Interviewer: A tryptophan sits in a loop of our target, a transcriptional repressor from a Bacillota bacterium, and the starting minibinder lays a helix against it.

The target is: MWEVDDLLARAREKLAQLGYKWTDQRRDIIAYLAEDLNQHLSAEELYAILKERGEQIGLATVYRTLELMVEAGIVHKLQFGDGRSRYEVADADHHHHHLICNRCGQVFEVPMDWLEELEQSIEKDYDFEITGHHLKIYGICSACKKAAGGEKGDEKPL

The starting binder is: STRMERIMRRTARRIARDVQRMGFRVSGRLTLERRGRNGPPTPAVQREIDLFERILLAAKLAAQ

Here is the predicted structure of the unmutated complex.
Amino acid sequence: MWEVDDLLARAREKLAQLGYKWTDQRRDIIAYLAEDLNQHLSAEELYAILKERGEQIGLATVYRTLELMVEAGIVHKLQFGDGRSRYEVADADHHHHHLICNRCGQVFEVPMDWLEELEQSIEKDYDFEITGHHLKIYGICSACKKAAGGEKGDEKPL
Amino acid sequence: STRMERIMRRTARRIARDVQRMGFRVSGRLTLERRGRNGPPTPAVQREIDLFERILLAAKLAAQ
């Protein structure tokens, strides 16, 4: 719970620095997103979840809040070739290894830290503090490969 | 250095194997992004990141 409270305090401070008001609705949206740092939700998915939980928050408010948090650097916006955007908390203590399917846009989070040894070596050799990383691997997931039937490795737009 | 490259190759092989075991077939390219609180990596660190990305691509192909 202290991790959520710390994120909320940072979000409040960042919004104030940008001239935006800290409202109960904005707090509730960010608090839910922070409850599970492994989530990568679209605005529509987050809205549906909040509605199911009884929150009286409109989709426009969800979308605006997420955009403000992206501007504030508290949330990352992930853009895929299928036109869908997903949002995740920009937390240094969380895994940032993503597999991204170029066909369906699904994001898979890898639970292990592949880069730890490499990062330690870089910090030692270059006197450089690494405060975070983001490893993105793009490809075609097995489900999309099966659905395509005869399609083989395609080049995709970034 | 030789030690840094050995670490990169070991790391790259592990990533390629794990990605394949997840049923995920890489097509096109692999991207590694670095983020710091105070800005992007230095040019020297970026060159190491670029080298790792090349090694990762080569290891991914060899793991198939």
């Amino acid at each position: 719970m202290w991790e959520v409270d710390d994120l909320l305090a940072r979000a409040r401070e960042k919004l104030a620095q940008l001239g935006y008001k800290w409202t109960d609705q904005r707090r509730d949206i960010i608090a839910y997103l922070a409850e599970d740092l492994n989530q990568h939700l679209s605005a529509e998915e987050l809205y549906a979840i909040l509605k199911e939980r009884g929150e009286q928050i409109g989709l426009a408010t969800v979308y605006r809040t997420l955009e403000l948090m992206v501007e504030a650097g508290i949330v990352h916006k992930l853009q895929f070739g299928d036109g869908r955007s997903r949002y995740e908390v920009a937390d240094a203590d969380h895994h940032h290894h993503h597999l991204i399917c170029n066909r369906c846009g699904q994001v898979f989070e890898v639970p292990m830290d592949w880069l730890e040894e490499l990062e330690q070596s870089i910090e030692k050799d270059y006197d450089f503090e690494i405060t975070g990383h983001h490893l993105k691997i793009y490809g075609i997931c097995s489900a999309c490969k099966k659905a395509a039937g005869g399609e083989k490795g395609d080049e995709k737009p970034l | 250095s030789t030690r840094m490259e050995r670490i990169m190759r070991r790391t790259a092989r592990r990533i390629a194997r794990d990605v394949q075991r997840m049923g995920f077939r890489v097509s096109g390219r692999l991207t590694l992004e670095r983020r710091g609180r105070n800005g992007p990596p230095t040019p020297a660190v970026q060159r190491e990141i670029d080298l790792f990305e090349r090694i990762l691509l080569a290891a991914k192909l060899a793991a198939q």

What surrounds that tryptophan?

Designer: Beyond the target's Trp114 lie a helix bearing Leu118 and Ile122, and a strand that pairs with the binder's own. The binder has 64 residues, so every higher number belongs to the target. All structures and verdicts here come from computed predictions of the interface, not from measured affinities.

Interviewer: The first trial is Pro41Trp, at a loop proline that grazes Phe128. How does it compare with the parent, our best design so far?

Designer: It scores about level. The tryptophan lies against Phe128 and Ile130, but covering them brings no evident gain.

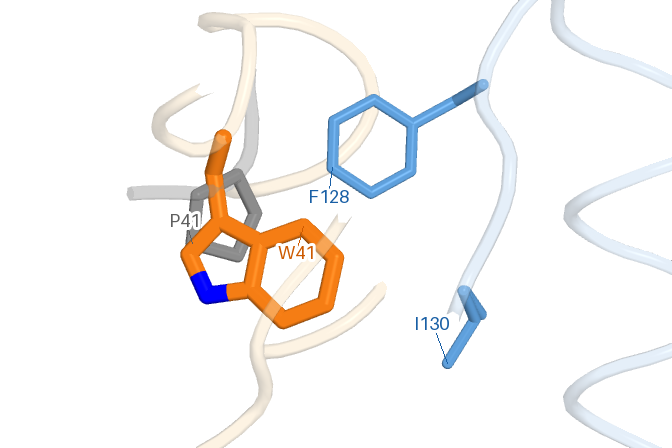
Pro41Trp near Phe128 and Ile130, with the old side chain gray, the new one orange and target residues blue. In every panel, a dashed line is a polar contact in that particular model; only those that persist from model to model count as bonds in the text.

Interviewer: Next come Ile7Lys and Gly23Ser together. Ile7, in the first helix, rests on Glu117 and Leu118, while Gly23 makes a backbone hydrogen bond to Ser142.

Designer: That design is far less likely to bind, by the model. Lys7 hydrogen-bonds to Ser121 but leaves Leu118, and Ser23 keeps the backbone bond. Lost hydrophobic cover may be responsible, or the loop may need glycine's flexibility; the trial cannot separate them.

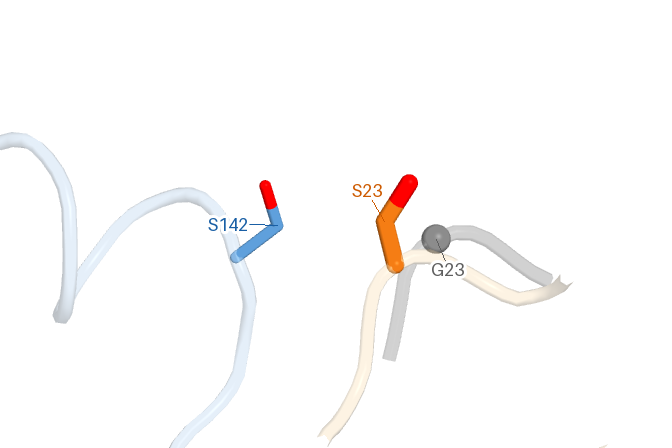
Gly23Ser beside the target's Ser142.

Interviewer: What about Arg29Glu, where the strand arginine only brushes Tyr138?

Designer: The score hardly moves. Glu29 makes a backbone bond to Lys136, which needs no particular side chain, while the binder's Arg35 loses His76.

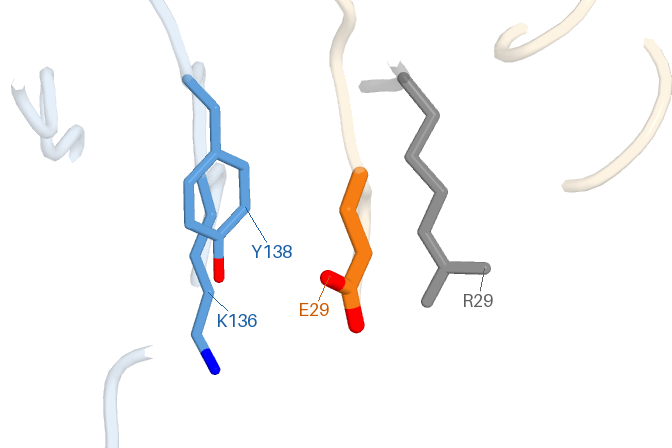
Arg29Glu near Lys136 and Tyr138, with the old binder laid onto the new pose.

Interviewer: Now Met22Phe with Arg35Gln. Met22 touches Leu99 and Val110; Arg35 hydrogen-bonds to His76 and pairs with the Gly132 backbone.

Designer: They tie with the parent. Phe22 additionally reaches Met112, and Gln35 trades His76 for backbone bonds to Thr131. The His76 contact looks dispensable.

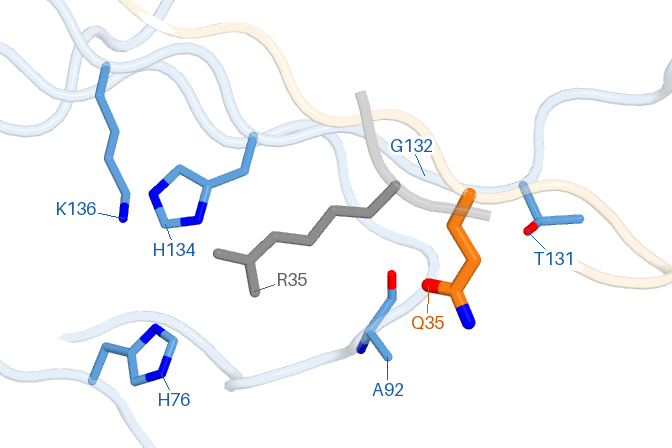
Arg35Gln with His76, Thr131 and Gly132.

Interviewer: And Met4Phe with Glu48Asp? Met4 lies across Ser121, Ile122 and Asp125, and Glu48, in the second helix, hydrogen-bonds to Tyr126.

Designer: The pair is inferior by the score. Asp48 keeps its bond, and Phe4 trades Asp125 for Leu118. The binder's Met8 loses Leu118 and Val45 loses Ile122. The rigid ring may disturb its neighbors, though the shorter acid could also contribute.

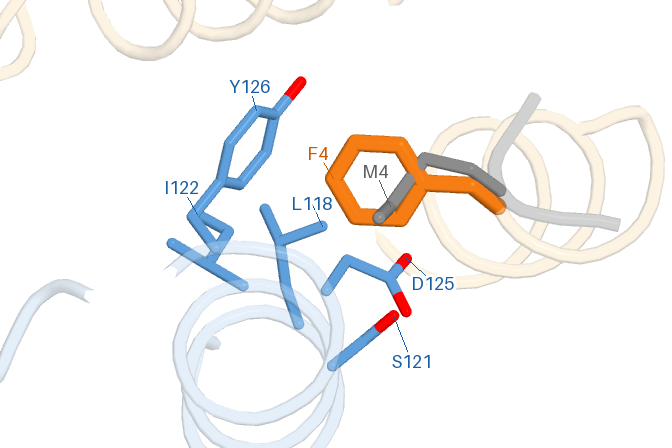
Met4Phe among Leu118, Ser121, Ile122 and Asp125.

Interviewer: Thr31 pairs with the backbone of Lys136. What does Thr31Ser do?

Designer: It leaves the score about the same. Ser31 only skims His134, Leu135 and Lys136, and the binder's Glu33 loses its salt bridge to Lys136, apparently at little cost.

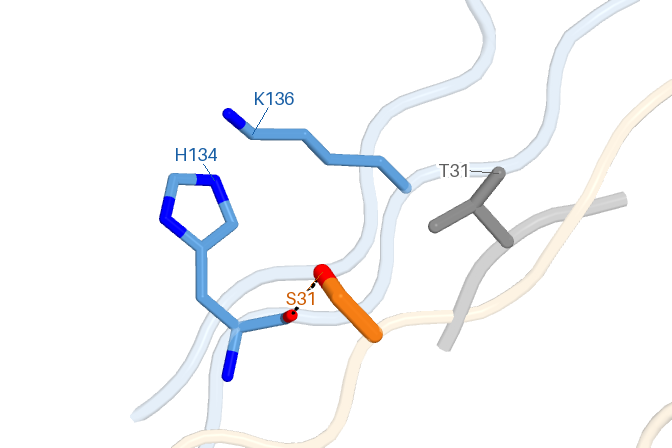
Thr31Ser near His134 and Lys136, with the old binder laid onto the new pose.

Interviewer: Take Ser27Glu and Arg37Glu, both in loops. Ser27 lightly meets Asn102 and Tyr138 through Ile140; Arg37 leans on Thr131 and bonds to it through its backbone.

Designer: Binding is about as likely, by the model. Glu27 gains a backbone bond to Tyr138 and contacts Gly139 and Ile140. Glu37 stays on Thr131 but sits near the like-charged Glu129, so gain and penalty may cancel.

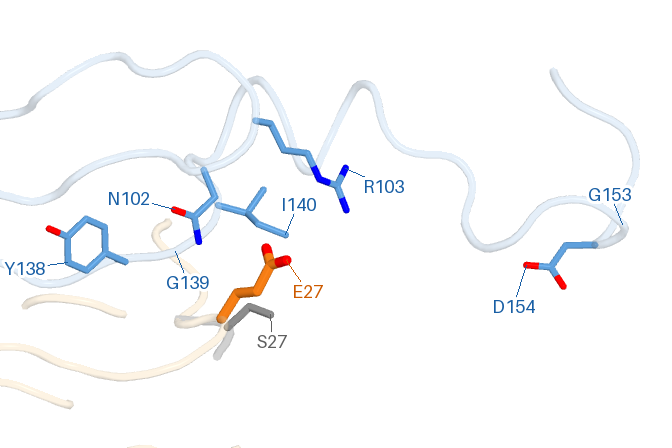
Ser27Glu with Asn102, Tyr138, Gly139 and Ile140.

Interviewer: Arg25 pairs with the Ile140 backbone and lies against Lys145, another positive charge. How does Arg25Lys fare?

Designer: It scores alongside the parent. Lys25 keeps both contacts and adds a salt bridge to Glu155. That residue is near the target's tail, whose possible mobility could make the bridge worth little.

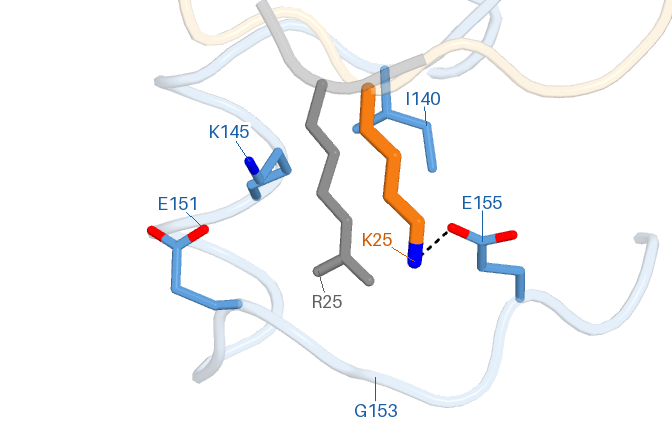
Arg25Lys with Ile140, Lys145 and Glu155.

Interviewer: What happens with Met8Thr, where the methionine sits against Leu118?

Designer: It scores below the parent. Thr8 scarcely reaches Leu118, and the pose shifts. The binder's Thr11 takes up that leucine, but Gly23 loses its Ser142 bond and Phe24 loses Ile100 and Cys101. A long nonpolar side chain here probably helps seat the whole binder.

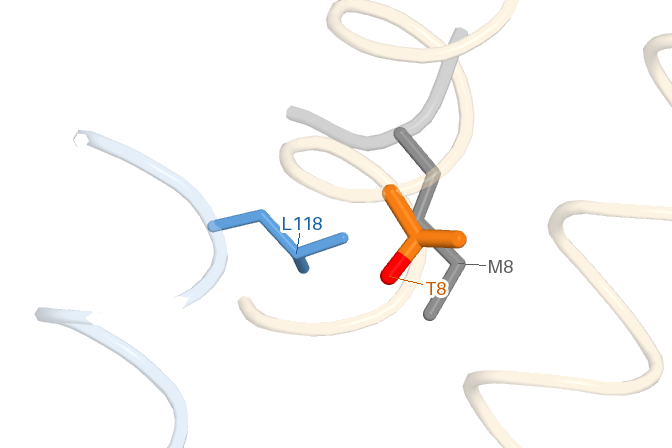
Met8Thr beside the target's Leu118.

Interviewer: Ile15 rests on Trp114 itself. What of Ile15Tyr?

Designer: The model sees no real difference. Tyr15 hydrogen-bonds to His97 and the Trp114 backbone, and also touches Val110, Leu115 and Leu135. However, the binder's Asp18 and Val19 stop pressing on Trp114, which may offset those gains.

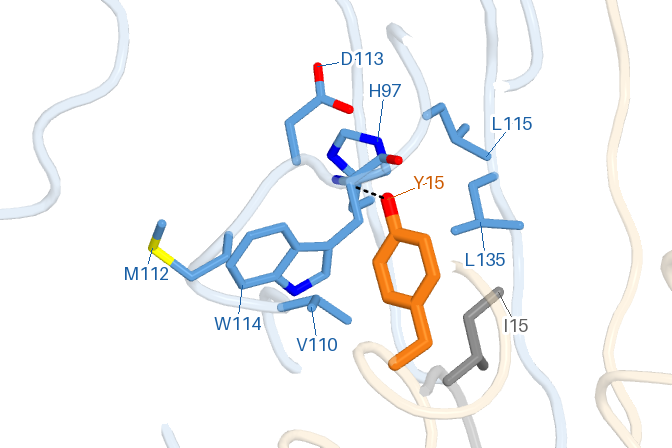
Ile15Tyr among His97, Val110, Trp114, Leu115 and Leu135.

Interviewer: Back at the arginine beside Ile140 and Lys145, what does Arg25Tyr give?

Designer: A comparable score. Tyr25 keeps the Ile140 backbone bond and lies against Glu155. Arginine, lysine and tyrosine all serve, suggesting that the backbone matters most here.

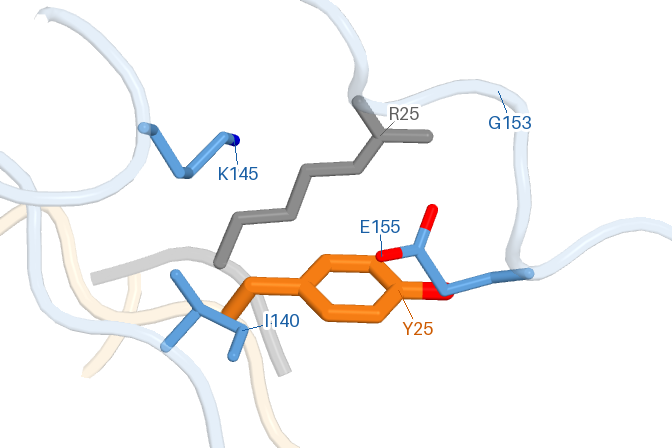
Arg25Tyr with Ile140, Lys145 and Glu155.

Interviewer: And Ile15Phe, again replacing the isoleucine on Trp114?

Designer: This one is less likely to bind, by the model. Phe15 touches Trp114 and Ile137 but makes neither of tyrosine's hydrogen bonds. Perhaps a bulky ring is tolerated here only when polar contacts compensate.

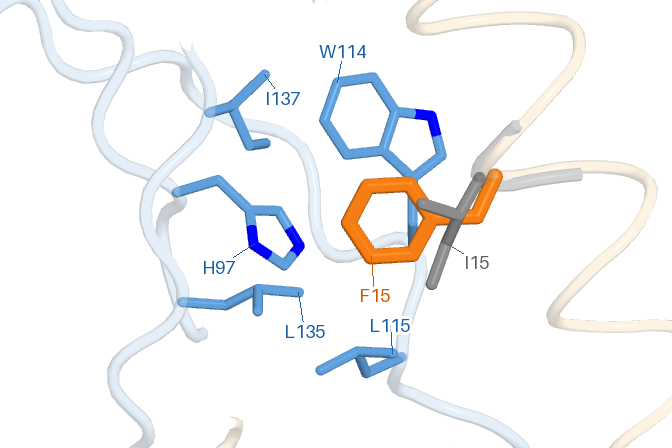
Ile15Phe near Trp114 and Ile137, with the old binder laid onto the new pose.

Interviewer: Suppose Thr31Ser comes with Arg35Glu, changing the partner of Lys136 and the arginine that meets His76 and Gly132.

Designer: The result is level with the parent. Ser31 keeps its backbone bond this time, Glu35 pairs with Thr131 and Gly132, and the binder's Glu33 loses its Lys136 salt bridge. Strand pairing seems tolerant of these side chains.

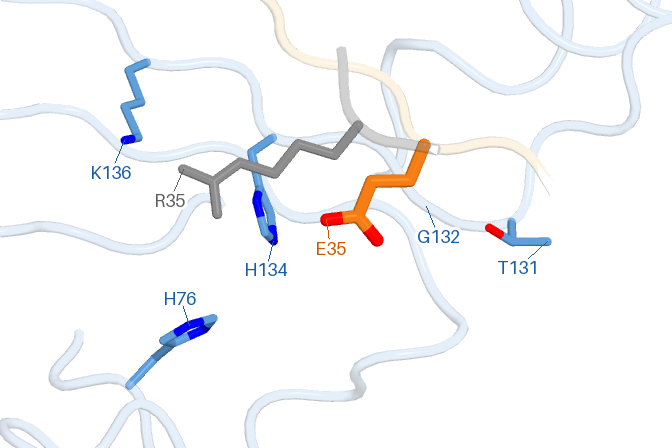
Arg35Glu with His76, Thr131 and Gly132.

Interviewer: What about Ile7His with Thr11Val? Ile7 covers Glu117 and Leu118, while Thr11 just grazes Trp114, Leu115 and Leu118.

Designer: By the score, they are inferior. His7 keeps both partners and hydrogen-bonds to Ser121, and Val11 remains marginal. The binder's Arg10 loses its Glu117 salt bridge, and Arg14 leaves Trp114. Both designs with a more polar residue at position 7 suffer, hinting that isoleucine suits it, though neither isolates that swap.

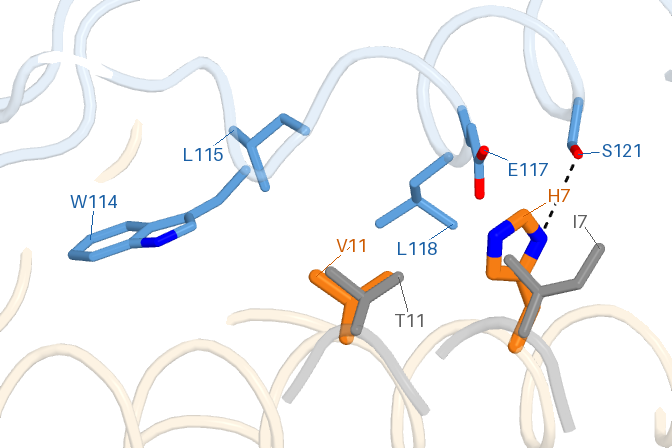
Ile7His and Thr11Val facing Trp114, Glu117, Leu118 and Ser121.

Interviewer: Now Arg35Glu joins Lys60Leu. Arg35 has its His76 and Gly132 contacts; Lys60, in the second helix, has no steady partner on the target.

Designer: This design scores above the parent and replaces it, carrying both swaps forward. Glu35 pairs with Thr131 and Gly132, and Leu60 settles against Ile137. Since Arg35Glu made no difference alongside Thr31Ser, the new hydrophobic contact is the likelier cause, but Leu60 is not tested alone.

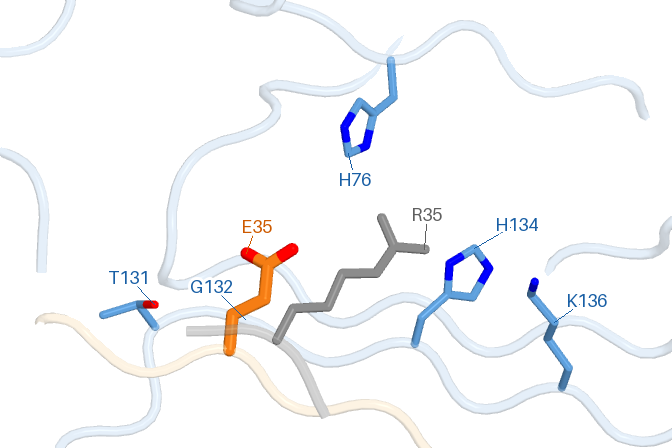
Arg35Glu with His76, Thr131, Gly132 and Lys136.

Interviewer: On this new parent, Thr31 still pairs with Lys136. How does Thr31Ser do here?

Designer: It scores much the same, so threonine stays. Ser31 preserves the backbone bond, and the missing methyl group seems unimportant.

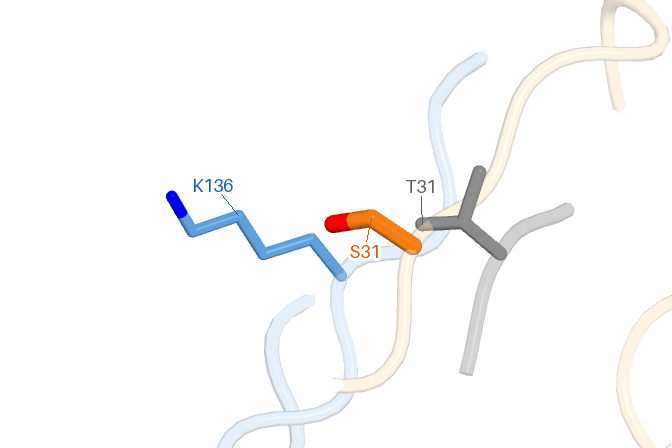
Thr31Ser beside the target's Lys136.

Interviewer: What about Arg34Met? That strand arginine touches Ile130 and forms a salt bridge with Glu119.

Designer: It is superior by the score and becomes the parent. Met34 gives up the bridge, keeps Ile130 and gains Ile122. An uncharged, flexible side chain probably fits between those isoleucines better than a charged one.

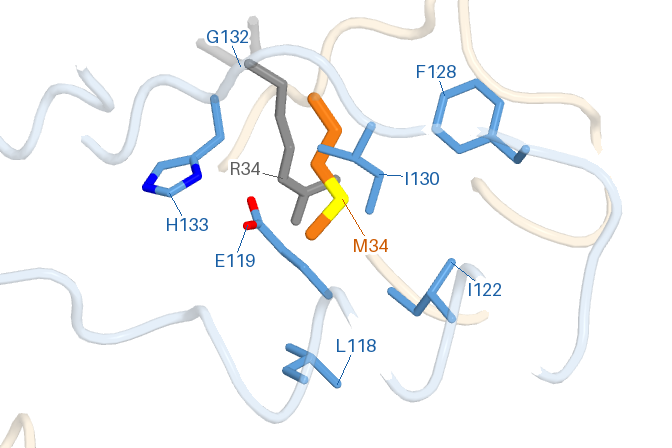
Arg34Met with Glu119, Ile122 and Ile130.

Interviewer: Which design is best overall?

Designer: That one, with Arg34Met, Arg35Glu and Lys60Leu. It scores far above the start, and its predicted interface is confident, although real binding remains unknown.

Its sequence is: STRMERIMRRTARRIARDVQRMGFRVSGRLTLEMEGRNGPPTPAVQREIDLFERILLAALLAAQ

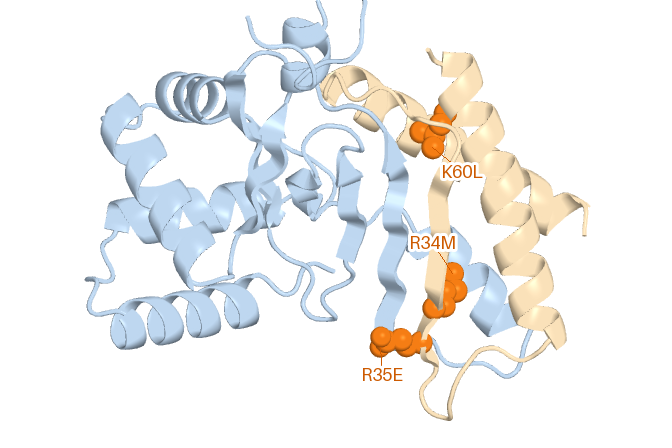
The final complex, with the target pale blue, the binder pale orange and side chains that differ from the start as orange spheres.

Interviewer: So what does this target want from a binder?

Designer: The predictions favor hydrophobic cover around a paired strand. On the binder's first helix, that means Met4, Ile7 and Met8 along the target's Leu118 and Ile122, and Ile15 on Trp114, with Arg10 and Asp18 supplying polar contacts. Phe24, never varied, nestles between Leu99 and Ile137 and their neighbors.

Binder positions 25, 31 and 35 mainly offer backbone bonds and tolerate the side chains tried. The favored additions are nonpolar: methionine at 34 against Ile122 and Ile130, and probably leucine at 60 against Ile137. The predictions argue against a short polar residue at 8 or phenylalanine at 15 and, less certainly, against polar residues at 7 or an aromatic ring at 4.